The target is a leucine-rich repeat protein from Vibrio.

Target sequence: MTTHTLEVNDVKFDKETGTIVSYEADYRDIEIPSHFDNVEVRIIGRNAFCHNWITNIILPNTLQRLDYGALSMNFITHIVVPESVEFIGEYALYMEDAEIKVDILNENADVDYCAIHSPEYLDELEEEDEL

Starting binder, a nanobody numbered sequentially along its chain: QVQLQESGGGLVQAGGSLRLSCAAAGRTSSIASVGWFRQAPGKEREFVGTMRLDSGSTYYADSVKGRFIISRDNAKNTVYLQMNSLKPEDTAVYYCAAQALRPAIDLYRLYWGQGTQVTVSS

In silico complex, binder last:
């Protein structure tokens, strides 16, 4: 019913880099705060939220990077990537079983070619061999 | 690869109970979590609940919380959905789903069972 704002115990958080390493809770409609214990959240790390059945996630305006697979394999249908984000890695927004509308607010963000679609999918469409 | 098969569906009177099974085959050690979903005729598929297999932690939709219980038997590679105090509005095809690791790309993938019908009569 209401969006849950994450607390530090809901994640494994690396305070030296401002990285969420992994999601440790079970809420499906979540908001990532800009800080845990006065440390800015800057990076959603490799596979940090992968495979967590999430339907909605609100990203903080302190966020700089979505690393490999960061939000992959969830049920997110719409996401706003804040202007602060400069890099979106491979598979970071890949949703196998859902269409996702992605609003990237930073026109200059470095978005991996396969951030939303898998390499296998794209290769199959472009280079399929007939046997 | 992971294959899932639900069983245990059927016709039950309102107020009754039913236990569904989700049997997993194939690369079952790669499964990190299992979810239950349901779909009534003419409606979208609806979340019911999930279980993390490493911790046993469960999470339920509000509509079933307190009535449905997810449990597991690791020796049989099977997850259960115990459905109590059933209502006509629980009538649906019930699906299990599993999130299982694909090690070649270090990502998880979603696998679905074929579904089992539950009908709750008044």
């Amino acid at each position: 019913m209401t969006t849950h704002t994450l607390e530090v115990n809901d994640v494994k958080f690396d305070k030296e880099t401002g990285t969420i390493v992994s999601y440790e809770a079970d809420y499906r409609d979540i908001e990532i705060p800009s800080h845990f214990d006065n440390v800015e959240v800057r990076i959603i790390g490799r596979n940090a939220f992968c495979h967590n059945w999430i339907t909605n996630i609100i990203l903080p305006n302190t966020l700089q990077r979505l690393d490999y697979g960061a939000l992959s394999m969830n049920f997110i249908t719409h996401i706003v990537v804040p202007e602060s984000v400069e890099f979106i890695g491979e598979y970071a927004l890949y949703m196998e079983d859902a269409e996702i509308k992605v609003d990237i607010l930073n026109e200059n963000a470095d978005v991996d070619y396969c951030a939303i679609h898998s390499p296998e999918y794209l290769d199959e469409l472009e280079e399929e061999d007939e046997l | 690869q992971v294959q899932l098969q639900e069983s245990g569906g059927g016709l039950v009177q309102a107020g009754g109970s039913l236990r569904l099974s989700c049997a997993a085959a194939g690369r079952t050690s790669s499964i990190a979590s299992v979810g239950w979903f349901r779909q009534a005729p003419g409606k979208e598929r609806e979340f019911v609940g999930t279980m993390r297999l490493d911790s046993g932690s469960t999470y339920y939709a509000d509509s079933v919380k307190g009535r449905f219980i997810i449990s597991r038997d690791n020796a049989k590679n099977t997850v259960y959905l115990q459905m109590n105090s059933l209502k006509p509005e629980d009538t649906a095809v019930y699906y299990c789903a599993a999130q299982a690791l694909r090690p070649a790309i270090d990502l998880y993938r979603l696998y679905w069972g074929q579904g089992t019908q539950v009908t709750v009569s008044s």

All structures and binding effects described here are computed estimates that have yet to be confirmed by experiment.

## Trial 1: L110Y

L110Y alters a leucine in the binder's CDR3 that rests against target residues W53, F75 and D97. This replacement is best thought of as a large downgrade to predicted binding. The variant cannot be placed on the target with confidence, so its contacts are unknown. A tyrosine ring is probably too bulky for the space beside W53 and F75, and the starting design remains the running best.

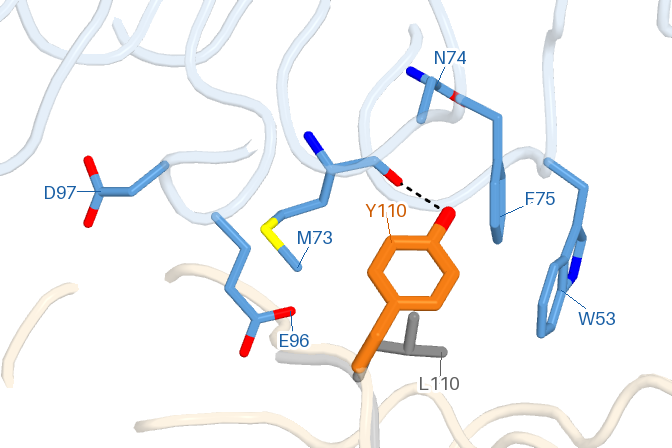
L110Y beside target W53, F75 and D97, with the old side chain in gray, the new one in orange and target residues in blue. Only one of the repeated predictions is pictured each time, with dashes for its possible hydrogen bonds; the description keeps to bonds found in a majority of the models.

## Trial 2: L107D

L107D puts aspartate in place of a CDR3 leucine that lies against target Y68 and Y91. Were the binder to take on this replacement, the expected result would be a severe loss of binding. No reliable binding mode emerges, plausibly because a carboxylate is costly to strip of water and offers the aromatic rings little nonpolar surface.

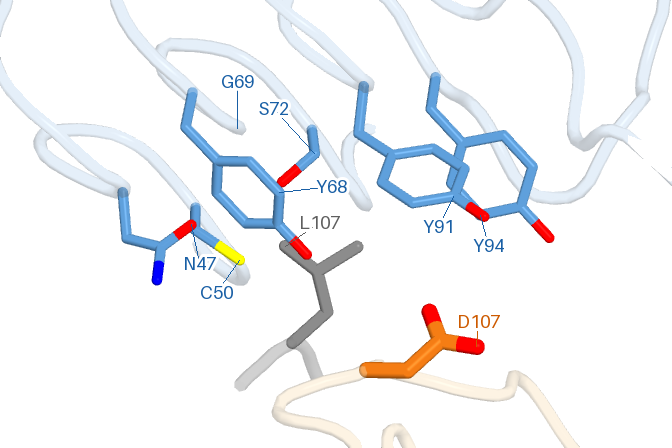
L107D near target Y68 and Y91.

## Trial 3: L107P

L107P exchanges the same leucine, the partner of target Y68 and Y91, for proline. The computed verdict on binding is a large loss, and the complex is again poorly defined. Proline is nonpolar, but it reaches less far and constrains the backbone. Both replacements together suggest that this position needs leucine's shape as well as its hydrophobicity.

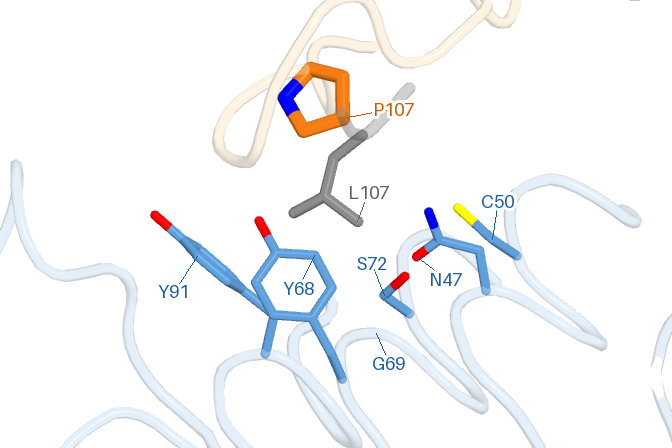
L107P laid onto the earlier design's pose, beside target Y68 and Y91.

## Trial 4: D106T

D106T affects a CDR3 aspartate that forms a salt bridge with target R46 and hydrogen-bonds to target N47 through side chain and backbone. Predicted binding with this replacement worsens sharply. The variant has no dependable bound structure. Threonine keeps a polar group but lacks the charge that complements R46, which is the likely cause.

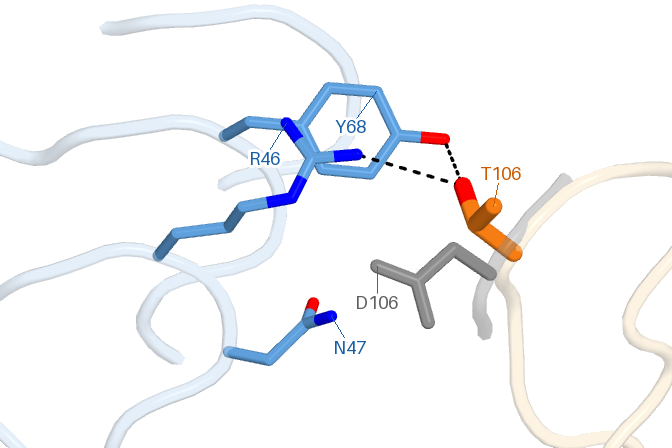
D106T with target R46, N47 and Y68.

## Trial 5: V34M

V34M lengthens a CDR1 residue that makes only glancing contact with target W53. When introduced into this binder, it is predicted to impair binding greatly. No convincing complex results, and so marginal a contact does not explain the effect. Methionine may instead disturb the nanobody's own packing near S33, a binder residue that engages W53 directly.

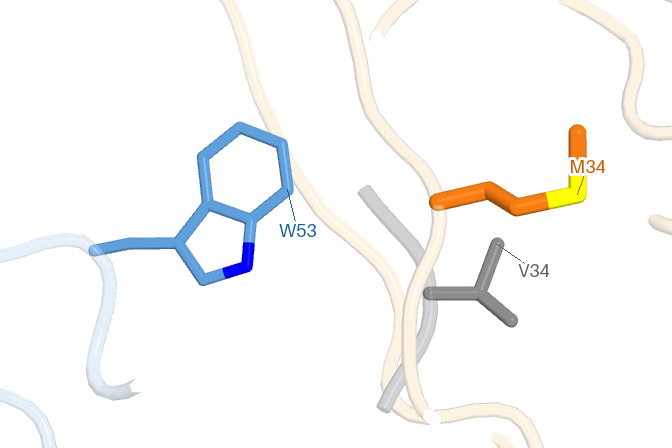
V34M and target W53.

## Trial 6: T50V

T50V swaps a hydroxyl for a methyl group on a CDR2 residue that sits against target W53. In silico, the variant's affinity falls far below that of the running best. Its position on the target is uncertain. Because the side chains are nearly equal in size, the W53 contact offers little explanation; the hydroxyl may support the binder's local structure.

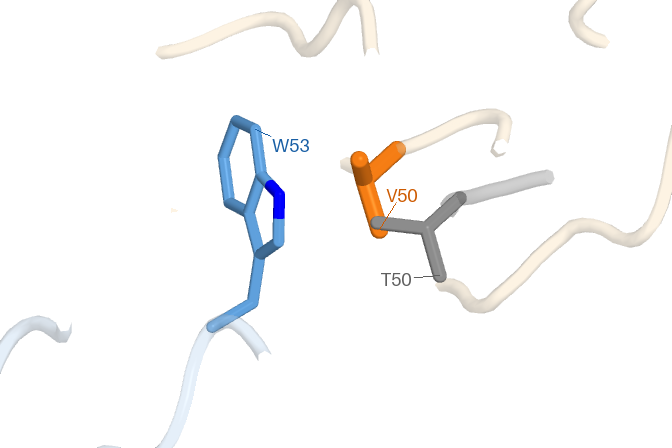
T50V next to target W53.

## Trial 7: S57D

S57D introduces aspartate at a CDR2 serine that hydrogen-bonds to target D26. The replacement amounts to a major downgrade in modelled binding. No trustworthy arrangement of the proteins is found, and repulsion between the new carboxylate and D26 is the simplest interpretation.

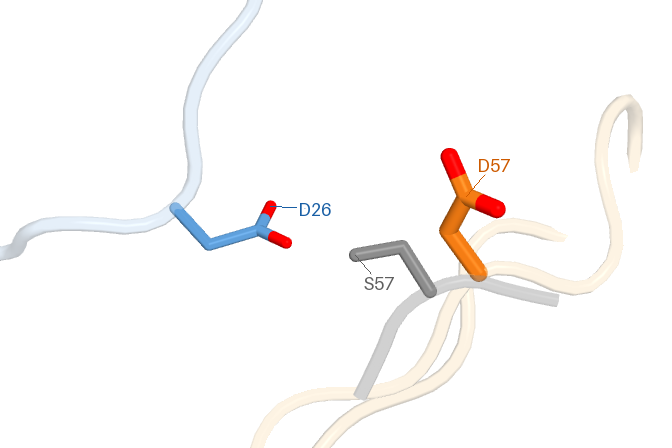
S57D with target D26.

## Trial 8: S57R

S57R places arginine at the same serine, the hydrogen-bond partner of target D26. Were the binder to adopt it, the predicted result would be an improvement in binding. R57 forms a salt bridge with D26 and reaches the backbone of target E24 with a hydrogen bond. The opposite effects of aspartate and arginine point to charge complementarity with this acidic loop. The S57R variant becomes the running best.

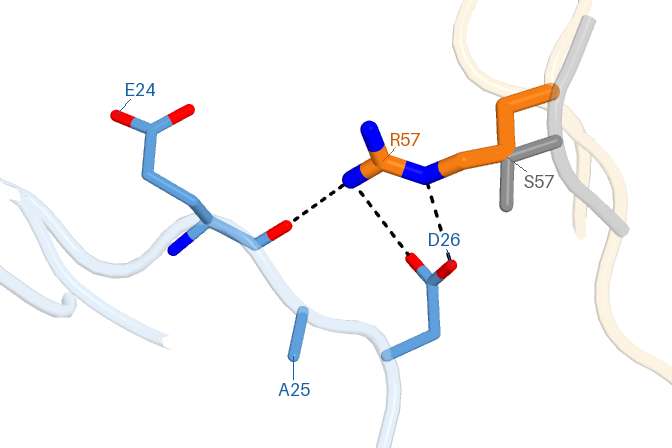
S57R beside target E24, A25 and D26.

## Trial 9: Y108L

Y108L substitutes leucine for a CDR3 tyrosine that contacts target C50 and H51. The prediction for binding is a large loss relative to the running best. The leucine's contacts cannot be assigned reliably, but its shorter, branched side chain probably cannot reproduce the fit of a flat ring against H51. Y108 is retained.

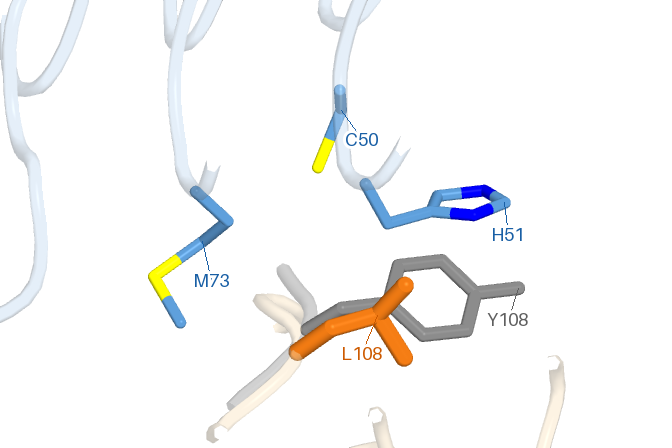
Y108L with target C50, H51 and M73.

## Trial 10: R102I

R102I converts a CDR3 arginine, salt-bridged to target E126, into isoleucine. Computed binding with this replacement improves. I102 nestles against L122 and E126 in a helical part of the target. Elsewhere, the backbone of binder Q1 gains a hydrogen bond to E126, while binder R27 and R109 come to touch target E130 and L122, respectively. Nonpolar contact with the helix is apparently worth more here than the salt bridge. R102I joins S57R in the running best.

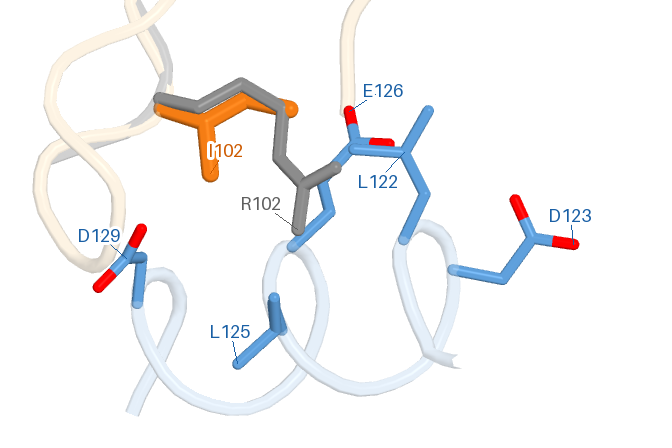
R102I near target L122, L125 and E126.

## Trial 11: Q99K

Q99K changes a CDR3 glutamine that lies against target H51 and W53 and hydrogen-bonds to the backbone of target M73. When introduced into the running best, it is expected to impair binding severely. No well-defined complex is obtained. Lysine would probably bury a positive charge among these residues without an acidic partner, and the replacement is not carried forward.

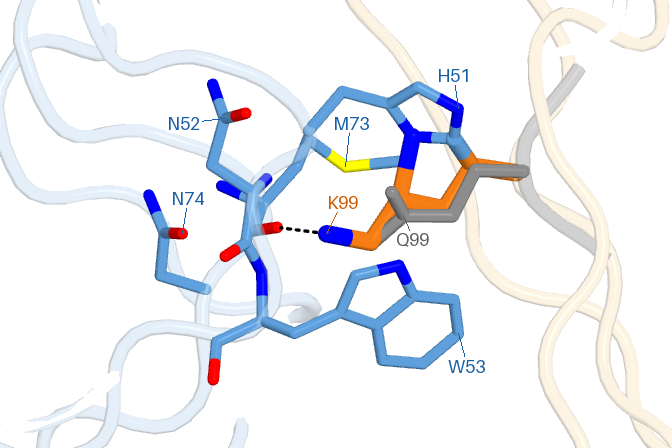
Q99K among target H51, W53 and M73.

## Trial 12: Y111N

Y111N shortens a CDR3 tyrosine that both leans on target E126 and hydrogen-bonds to it. In silico, the variant's affinity declines relative to the running best. N111 makes no consistent contact with the target. Binder Q1 also loses its backbone hydrogen bonds to target E126 and E130, and binder R27 parts from E130. The tyrosine's reach seems to help hold the target's C-terminal segment against the binder, and Y111 stays.

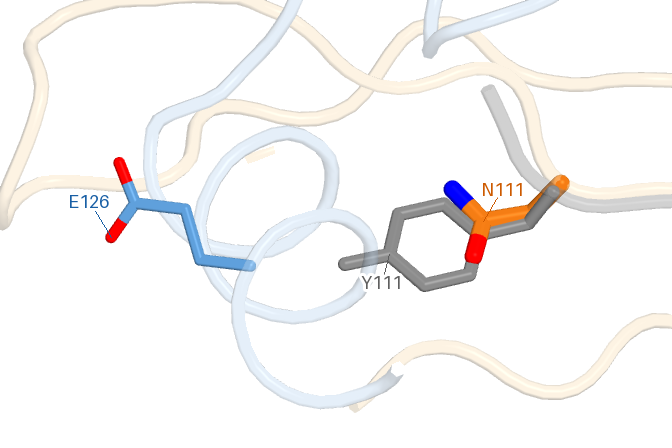
Y111N and target E126.

## Trial 13: P103H

P103H puts histidine at a CDR3 proline that touches target D129. Predicted binding with this replacement holds at about the same level. H103 preserves the contact and adds a backbone hydrogen bond to D129, a gain that may be offset by the loss of proline's rigidity. The running best keeps P103.

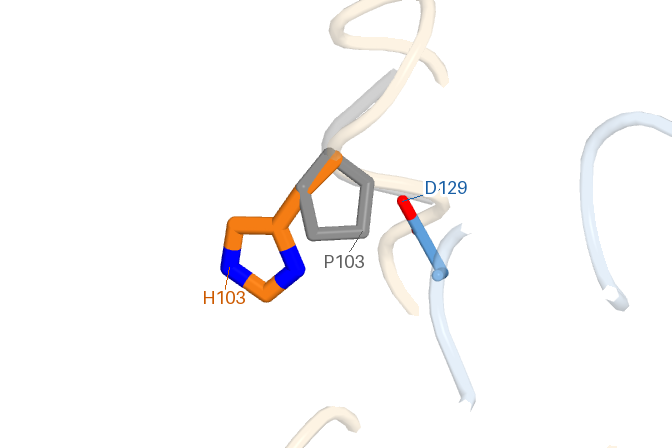
P103H beside target D129.

## Trial 14: R52Y

R52Y replaces a CDR2 arginine that forms a salt bridge with target D26 and hydrogen-bonds to target N52 and the backbone of target A25. Were the binder to carry it, the modelled result would be a heavy loss of binding. The variant settles into no credible orientation, presumably because tyrosine supplies neither the charge nor the spread of hydrogen-bond donors of a guanidinium group. R52 is kept.

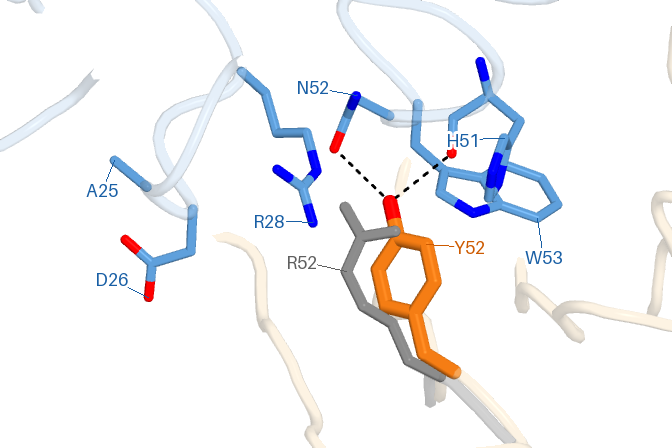
R52Y with target A25, D26 and N52.

## Trial 15: Q99Y

Q99Y places tyrosine at the CDR3 glutamine that contacts target H51 and W53 and bonds to the target's M73 backbone. The computed verdict on binding is a gain. Y99 preserves these interactions and also presses against M73. Binder I105 gains contact with target Y91, although binder Q1 and R27 lose their contacts with target E130, and binder L110 loses a backbone hydrogen bond to target E96. Set beside Q99K, this suggests a site suited to a neutral hydrogen-bond donor, with room for a ring. Q99Y is carried forward.

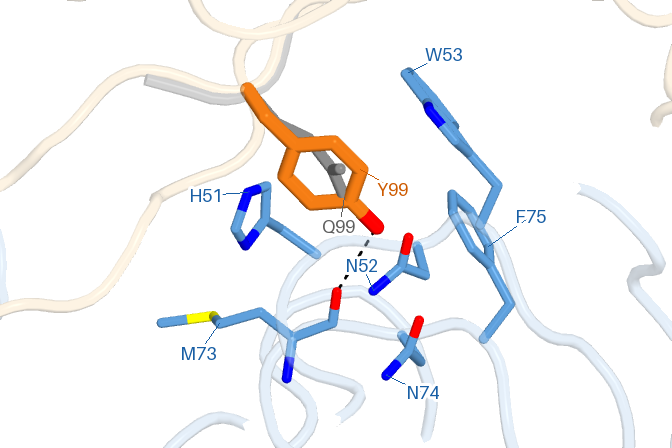
Q99Y among target H51, W53 and M73.

## The resulting design and the target's preferences

The best design overall combines S57R, R102I and Q99Y. Its predicted binding is far better than that of the starting design, and its interface is modelled with confidence.

Final sequence: QVQLQESGGGLVQAGGSLRLSCAAAGRTSSIASVGWFRQAPGKEREFVGTMRLDSGRTYYADSVKGRFIISRDNAKNTVYLQMNSLKPEDTAVYYCAAYALIPAIDLYRLYWGQGTQVTVSS

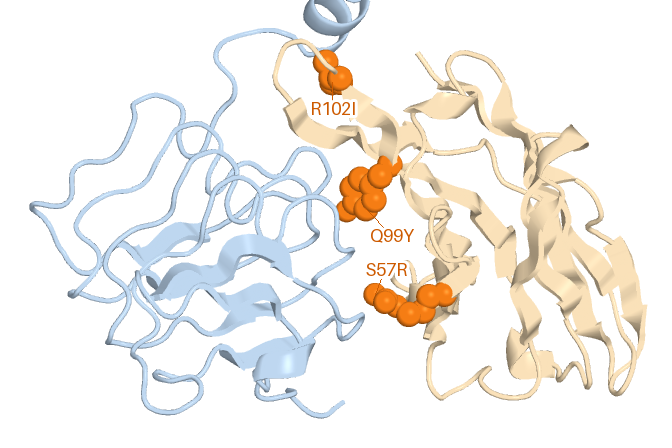
The whole final complex, with the target in pale blue, the binder in pale orange and the side chains changed by S57R, R102I and Q99Y as orange spheres.

The predictions favor a binder that fits closely around target W53, using S33, F37, T50, A97, Y99 and L110. Within this core they favor a neutral, hydrogen-bonding aromatic residue at binder position 99, threonine at 50 and leucine at 110. Nearby, leucine at 107 suits target Y68 and Y91, and tyrosine at 108 suits target H51.

Around the core, the predictions favor complementary charge, with arginines at binder positions 52 and 57 facing target D26 and aspartate at 106 facing target R46. At the target's helix they prefer isoleucine at 102 against L122 and tyrosine at 111 reaching E126, while position 103 accepts either proline or histidine.

They disfavor an acid at 57, a charge in the packed sites at 99 and 107, proline at 107, extra bulk at 34 or 110, and shorter side chains at 108 or 111. Removing the charge at 52 or 106, or even the hydroxyl at 50, is also predicted to cost the binder heavily.